# Tuning a minibinder against ribosomal RNA small subunit methyltransferase D

The starting design was a helical minibinder of 70 residues that lay with its first helix across the target, ribosomal RNA small subunit methyltransferase D from Gammaproteobacteria. Every structure and binding outcome here was computed rather than measured.

Target sequence: MRIIGGSLRGRKLRFPDCPGLRPTADRVRETLFNWVQADVVGAHCLDAFAGSGALGFEAFSRGADAVTMVEKQPRVAASLRQALTELDDSEVIRIIEQPVEQFLATDPQRYDLVFLDPPFGTDLYTQSLALLATGASLRPGAKIYIECARHADVLTAIPTSWQLLREKTAGQVEYRLFQAP

Starting binder: MARRLTEAELRRRRSRQVRRVLERLKREDPEIYRRYADGGEFVEFMLELAAGGASDEEILRRFRERAREQ

Computed backbone of the complex, before any changes:
């Protein structure tokens, strides 16, 4: 995986191929970080379904003040920790090996920018959106990135108080940026 | 006696500074902010100024000058 921008631009982060691991496409990641460049610098970011770490490590490279990467699968979390050892100073990044719903229930951190990219076709969208909407995880005006399969019925789970800022389709993926109140 | 900051600590200080300047710009010049917030490399421009030791006021002043030229 290659970092697209920021202080680590062009850096390859090694991690083993894990079955079922699907990194966000370079083009999609490039578009997302163009949308949020003013939001990520100095921000507290949550990568709620970290996977390969493509989004969380990019946020770190772009100057995030803190990045929390949540990944429940031990092998994937171990891969993220190994990638982290290849960075100069990684105290900005913490890797949380828990289901996201369990983590958000007890996490005191409030986030400026949330990446929500759960496995396609699961009820994790509804669960995660409900937790973000009703809990204390979001700072006022926080932005939430949601990546889903094309034609997925995710929109009905999004709180009506969140404002749609951006949306785009790339192949079989739809992705959107919302702002919470 | 101040200790030397690591490269990582310097990066974090610069990022916090730029965020502070961006929030000020959003409050003081919302139309400029909206016009350039989606744009290209303006965050990188501010980070370069911060790396050079510019103050918040200097970063804001230099950005406003750049915005007028476009």
């Amino acid at each position: 995986m290659r970092i697209i921008g920021g202080s680590l631009r062009g850096r390859k982060l090694r991690f083993p191929d894990c079955p079922g691991l699907r990194p966000t496409a370079d083009r999609v990641r490039e578009t997302l970080f163009n949308w949020v460049q003013a939001d990520v610098v100095g921000a507290h970011c949550l990568d709620a379904f970290a996977g390969s770490g493509a989004l969380g490590f990019e946020a770190f490279s772009r100057g995030a003040d803190a990045v929390t990467m949540v990944e429940k699968q031990p092998r994937v979390a171990a891969s993220l920790r190994q990638a982290l050892t290849e960075l100069d100073d990684s105290e900005v990044i913490r890797i949380i090996e828990q289901p996201v719903e369990q983590f958000l229930a007890t996490d005191p951190q409030r986030y400026d920018l949330v990446f929500l990219d759960p496995p396609f076709g699961t009820d994790l969208y509804t669960q995660s959106l409900a937790l973000l909407a009703t809990g204390a995880s979001l700072r006022p005006g926080a932005k939430i990135y949601i990546e889903c399969a094309r034609h997925a019925d995710v929109l009905t789970a999004i709180p009506t108080s969140w404002q749609l800022l951006r949306e785009k389709t790339a192949g079989q993926v739809e992705y959107r940026l919302f702002q919470a109140p | 006696m101040a200790r030397r900051l690591t490269e990582a600590e310097l990066r974090r200080r610069r990022s916090r500074q730029v965020r502070r300047v961006l929030e000020r710009l959003k409050r003081e010049d919302p139309e400029i902010y909206r016009r350039y917030a989606d744009g290209g490399e303006f965050v990188e421009f501010m980070l370069e100024l911060a790396a050079g030791g510019a103050s918040d006021e200097e970063i804001l002043r230099r950005f406003r000058e750049r915005a007028r030229e476009q």

Along helix 1, binder R12, R16 and R19 formed salt bridges with target D89, D65 and D112, respectively, while binder V18 and L22 rested against target V41 and A38. A binder loop and the start of helix 3 made a second patch around target Q37.

## Round 1: R12M/R16K

Binder R12 paired with target D89 and touched target V92, while R16, one turn along helix 1, paired with target D65. Swapping in R12M/R16K was predicted to weaken binding, so the starting design stayed. M12 leaned on target D65, which K16 only grazed. The loss of both salt bridges was the likely cost, even though lysine kept a positive charge.

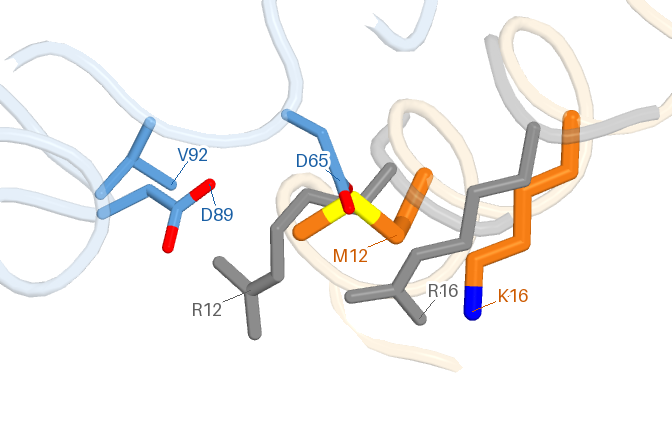
R12M/R16K, with old side chains in gray, new ones in orange and target D65, D89 and V92 in blue. Each close-up shows one of several predicted models, with close polar atoms joined by dashes; some don't hold up in repeat predictions, and the text doesn't count them.

## Round 2: E9Q/D38Q

Binder E9, in helix 1, had no steady partner, and D38, in the loop, formed a salt bridge with target R166. The predicted binding outlook for E9Q/D38Q was positive, and both mutations were carried forward. Q9 brushed target D89, Q38 settled against target A38, and binder R12 gained a salt bridge and hydrogen bond to target D65. Shedding negative charge near an acidic surface may have helped, though neither mutation was tested alone.

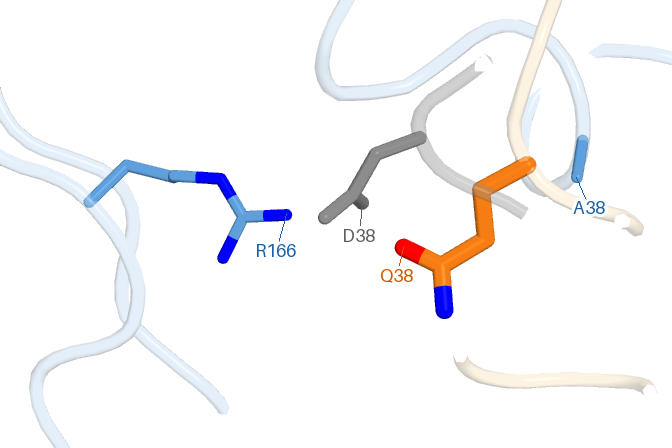
D38Q with target A38 and R166.

## Round 3: R11F/V43I

Binder R11, in helix 1, paired with target D88, and V43, in helix 3, touched target Q37, A38 and V41. The R11F/V43I variant was modelled to engage the target more strongly than the running best, and replaced it. F11 lay against target S7, R62 and G63, while I43 kept target Q37 and A38. Binder R12 shifted from target D65 and V92 to target F60. Burying an aromatic ring plausibly outweighed the lost salt bridges, but I43 may have contributed too.

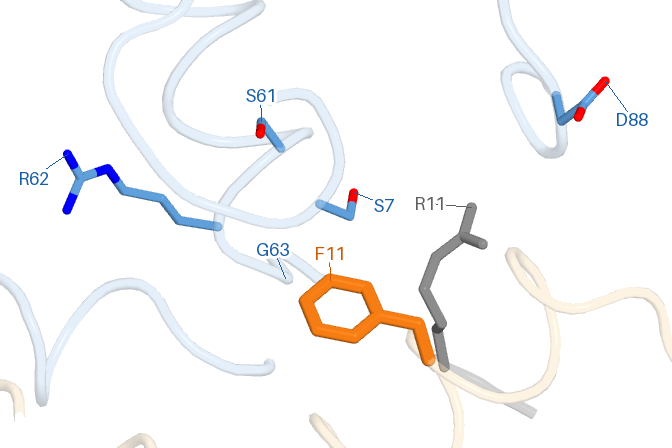
R11F with target S7, S61, R62, G63 and D88.

## Round 4: S15D/L22I

In helix 1, binder S15 sat against target G63, and L22 against target A38. Introducing S15D/L22I gave a far weaker predicted binder, which was dropped. No reliable pose emerged. One suspicion is that a larger, charged side chain could not fit so close to the target backbone, although the branched isoleucine may also have mattered.

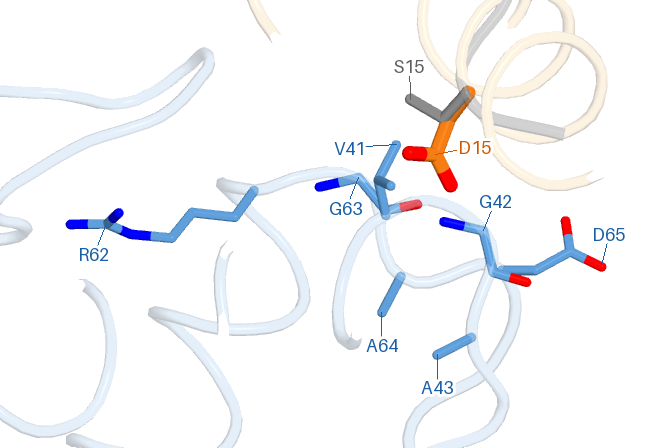
S15D laid onto the earlier design's pose, with target V41, G63, A64 and D65 among the residues drawn.

## Round 5: A8T/A67V

Binder A8, early in helix 1, touched target D88 and D89, whereas A67, in helix 4, made no lasting contact. The computed outlook for A8T/A67V was neutral, and neither was kept. T8 contacted target F60 and D89, and V67 stayed unengaged. Small gains and losses in packing along helix 1 apparently cancelled.

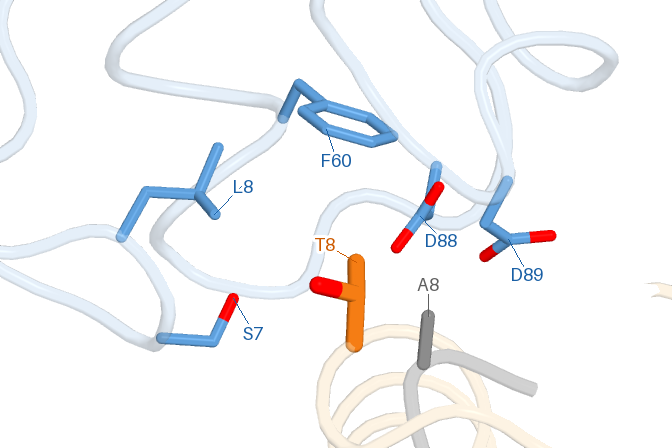
A8T with target S7, L8, F60, D88 and D89.

## Round 6: F11E/R12I

Binder F11 covered target S7, R62 and G63, while R12 held target D89 and the backbone of target F60. The F11E/R12I variant was predicted to bind far less strongly than the running best and was discarded. It could not be placed with confidence. Removing the ring and a salt bridge while adding negative charge near target aspartates probably undid this end of the interface.

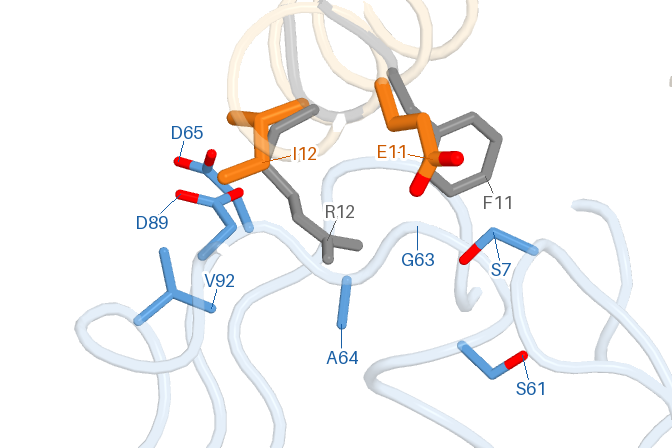
F11E/R12I laid onto the earlier design's pose, near target S7, G63, D65 and D89.

## Round 7: Q38N

Binder Q38, in the loop, now only skimmed target N34, Q37, A38 and R166. Swapping in Q38N was predicted to strengthen binding, and this became the running best. N38 hydrogen-bonded to the backbone of target Q37 and A38, rested on the latter, and used its own backbone to bond with target Q37. Binder I43 also reached target V41. Being one methylene shorter seems to have put the amide in register with the target's main chain.

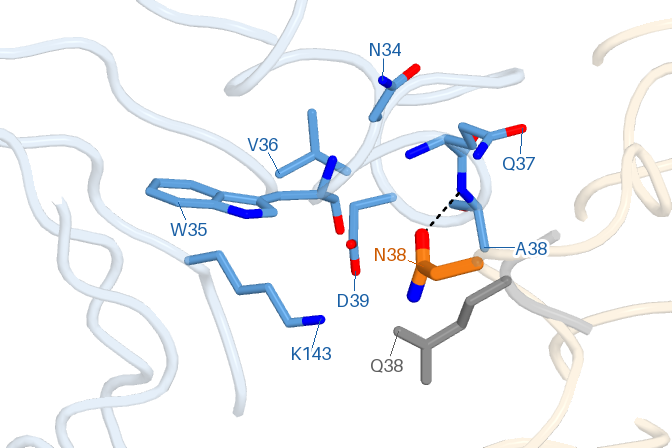
Q38N with target N34 through D39 and K143.

## Round 8: N38Q/E48R

Binder N38 held the backbone of target Q37 and A38, while E48, in helix 3, had no stable partner. The modelled outlook for N38Q/E48R was negative, so both were rejected. Q38 went back to glancing contacts, and R48 found no partner either. Losing the asparagine's hydrogen bonds would be enough to explain this, leaving the effect of E48R unknown.

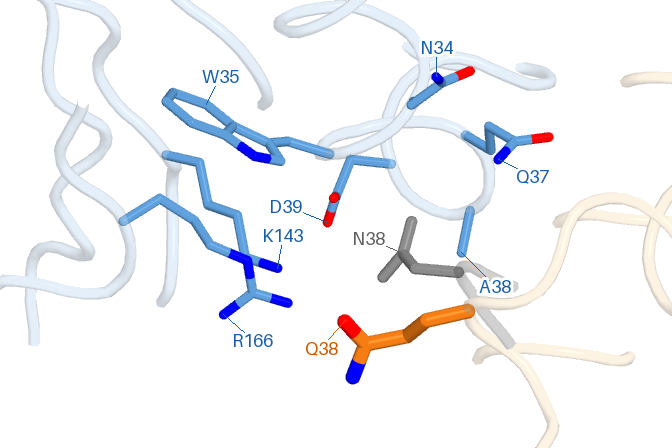
N38Q near target N34, Q37, A38, K143 and R166.

## Round 9: L22F

Binder L22, late in helix 1, rested on target A38. The L22F variant was computed to engage the target about as strongly as the running best, and leucine stayed. F22 touched the same alanine. Binder N38 gained hydrogen bonds to the backbone of target N34 and W35, while binder I43 lost target V41. The larger ring apparently found little extra surface to cover.

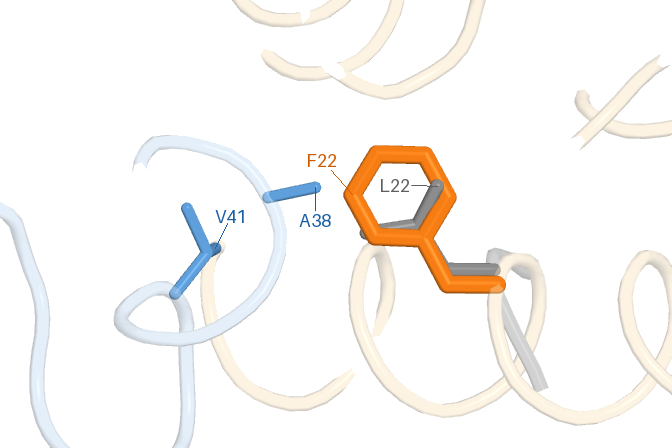
L22F with target A38 and V41.

## Round 10: V18N/I43V

Binder V18 and I43 met target V41 from helices 1 and 3, with I43 also touching target Q37 and A38. Putting in V18N/I43V left a much weaker predicted binder, and it was set aside. There was no dependable pose to inspect. Earlier designs had docked with V43, so suspicion falls mainly on placing polar asparagine against a hydrophobic valine.

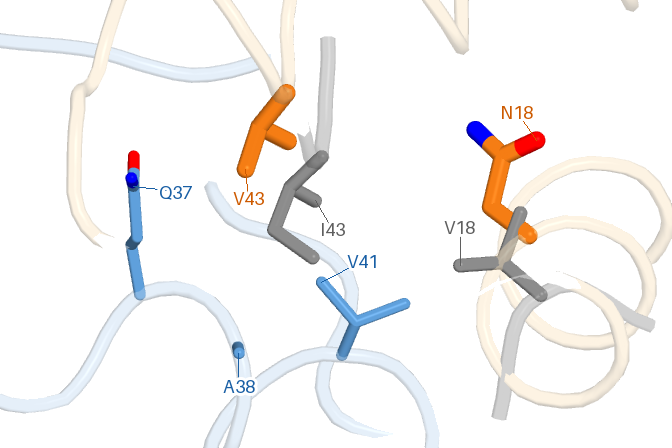
V18N/I43V with target Q37, A38 and V41.

## Round 11: G39S

Binder G39, in the loop, lightly brushed target Q37. The predicted outlook for G39S was neutral, and glycine was retained. S39 made the same faint contact. Neighbouring loop hydrogen bonds rearranged and binder I43 lost target V41, seemingly an even trade.

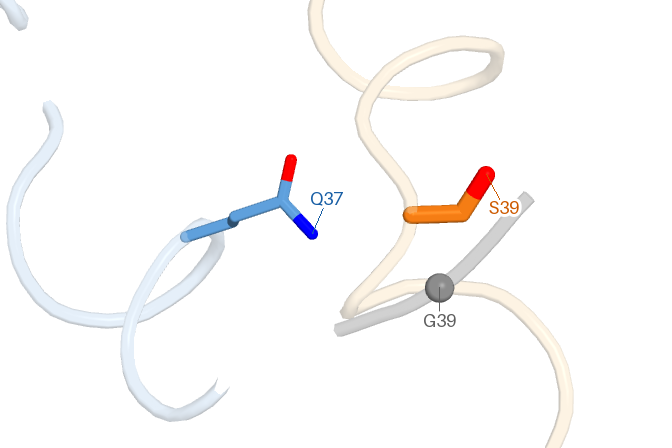
G39S with target Q37.

## Round 12: V21I

Binder V21, in helix 1, made no persistent contact with the target. The V21I variant was modelled to bind less strongly than the running best and was not kept. I21 was equally unengaged, yet binder N38 loosened its hold on target Q37 and A38, and binder I43 left target V41. Extra bulk may have disturbed the binder's own packing, but direct contacts do not explain the result.

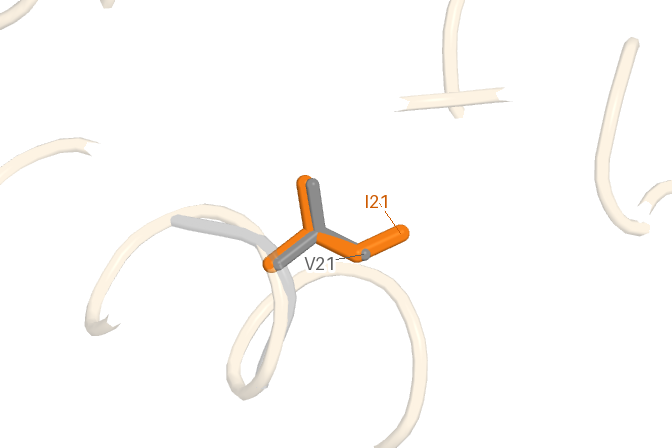
V21I, with no target residue close enough to draw.

## Round 13: R12Q

Binder R12 paired with target D89, lay against target F60 and hydrogen-bonded to the backbone of target F60 and A64. Swapping in R12Q was predicted to weaken binding, so arginine stayed. Q12 touched only target V92, and binder A8 lost target D88. Glutamine presumably lacked the charge and reach to span the aspartate and the backbone.

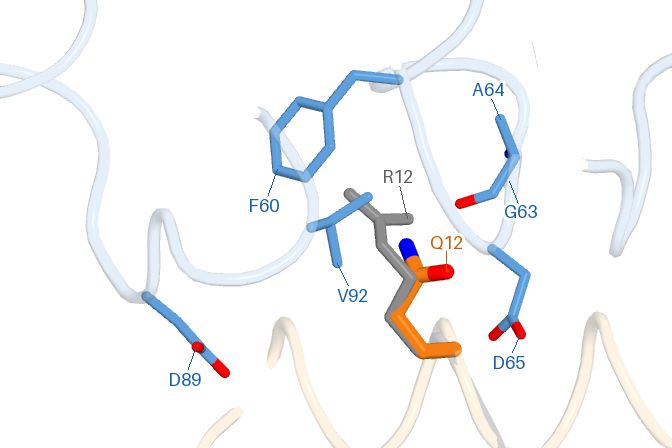
R12Q near target F60, A64, D89 and V92.

## Round 14: E65A

Binder E65, in helix 4, had no regular partner on the target. The computed outlook for E65A was neutral, and the running best stood. Alanine made no contact either, as one might expect for a position outside the interface.

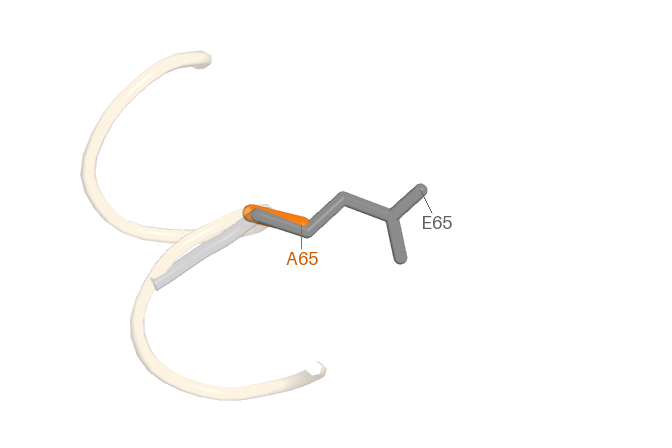
E65A, with no target residue near enough to show.

## Round 15: F11Y/I43L

Binder F11 lay on target S7, R62 and G63, and I43 on target Q37, A38 and V41. The F11Y/I43L variant was predicted to engage the target less strongly than the running best and was dropped. Y11 kept the ring's contacts and added target G6, whereas L43 lost target A38. An awkwardly buried hydroxyl or a poorer leucine fit could be responsible; this round could not separate them.

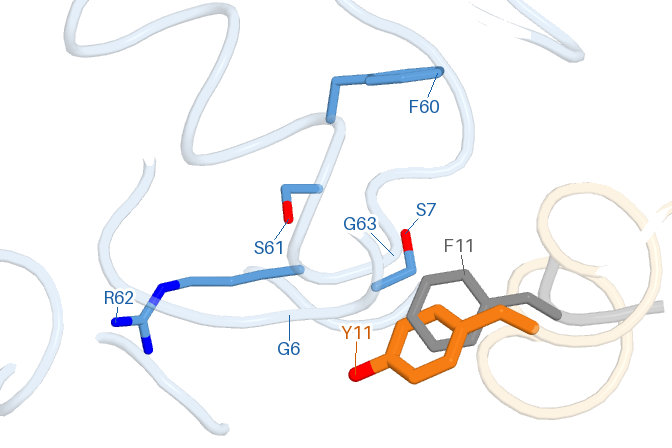
F11Y near target G6, S7, R62 and G63.

## Round 16: A8S

Binder A8 sat against target D88 and D89. Introducing A8S left predicted binding about the same, and alanine was kept. S8 preserved both contacts and added a hydrogen bond to target D89, which perhaps only replaced one with water.

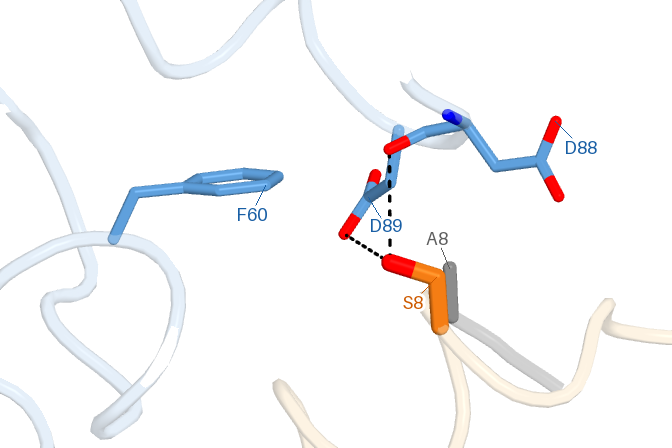
A8S with target F60, D88 and D89.

## Round 17: V18F/N38F

Binder V18 touched target V41, while N38 bonded to the backbone of target Q37 and A38. The modelled outlook for V18F/N38F was strongly negative, and the pair was rejected. The binder adopted a different pose, with F18 on target S7, R62 and G63, the patch binder F11 had occupied. F38 touched target A38 without the hydrogen bonds. The rings were probably too bulky for the original arrangement, though their separate effects are unknown.

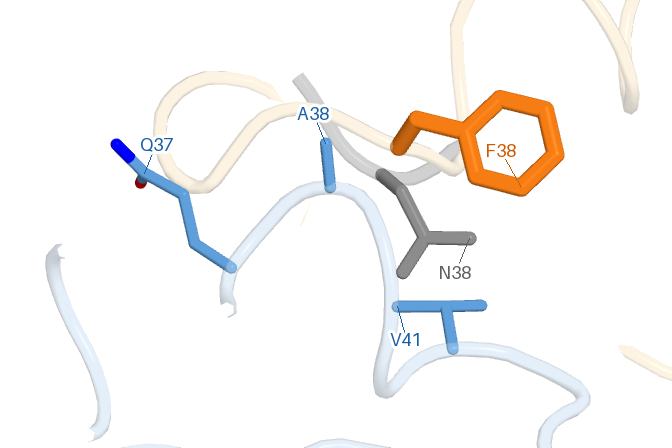
N38F with target Q37, A38 and V41, the old binder laid onto the new pose.

## Round 18: F11G/R16I

Binder F11 covered target S7, R62 and G63, and R16 paired with target D65. The F11G/R16I variant was computed to bind far less strongly than the running best and was discarded. G11 made no steady contact, I16 scarcely reached target D65, and binder R12 lost its hold on target F60 and A64. Helix 1 had likely lost two anchors at once.

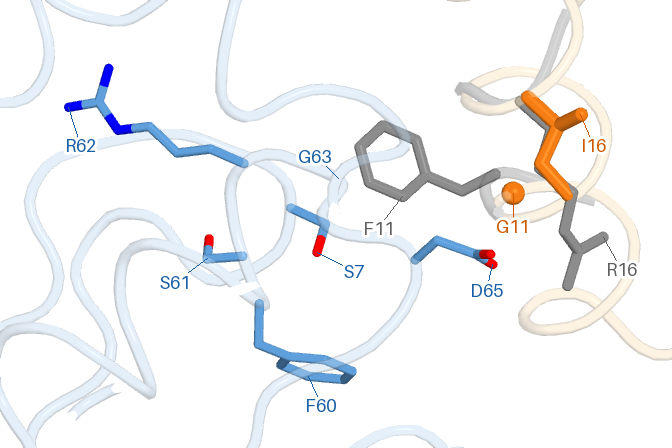
F11G/R16I near target S7, F60, R62, G63 and D65.

## What this target wants from a binder

The overall best design came from round 7. It carried E9Q/R11F/D38N/V43I and was predicted to bind far better than the start, with a confidently modelled interface.

Final binder: MARRLTEAQLFRRRSRQVRRVLERLKREDPEIYRRYANGGEFIEFMLELAAGGASDEEILRRFRERAREQ

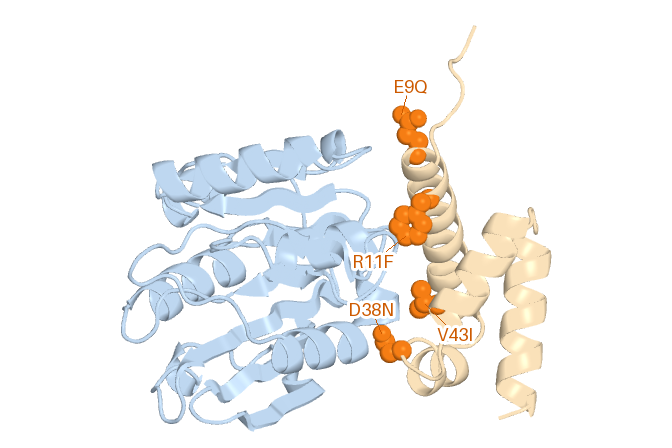
The final complex, with the target pale blue, the binder pale orange and side chains that differ from the start as orange spheres.

The predictions favored a first helix offering arginines at binder positions 12, 16 and 19 to target D89, D65 and D112. Only R12 was tested alone, and R19 was never varied. They also favored designs with phenylalanine at binder position 11, over target S7, R62 and G63, and a small, uncharged serine at position 15.

Around target Q37, A38 and V41, the preferred arrangement was hydrophobic packing from binder V18, L22, Y33 and I43, with asparagine at binder position 38 bonding to the target backbone. Binder positions 8, 22, 39, 65 and 67 each tolerated at least one change without benefit.

The predictions argued against replacing binder R12 or N38, or enlarging V21 to isoleucine. On the less certain evidence of paired mutations, they also favored keeping the ring at binder position 11, and avoiding acidic residues at 11 or 15 and polar or bulky ones at 18.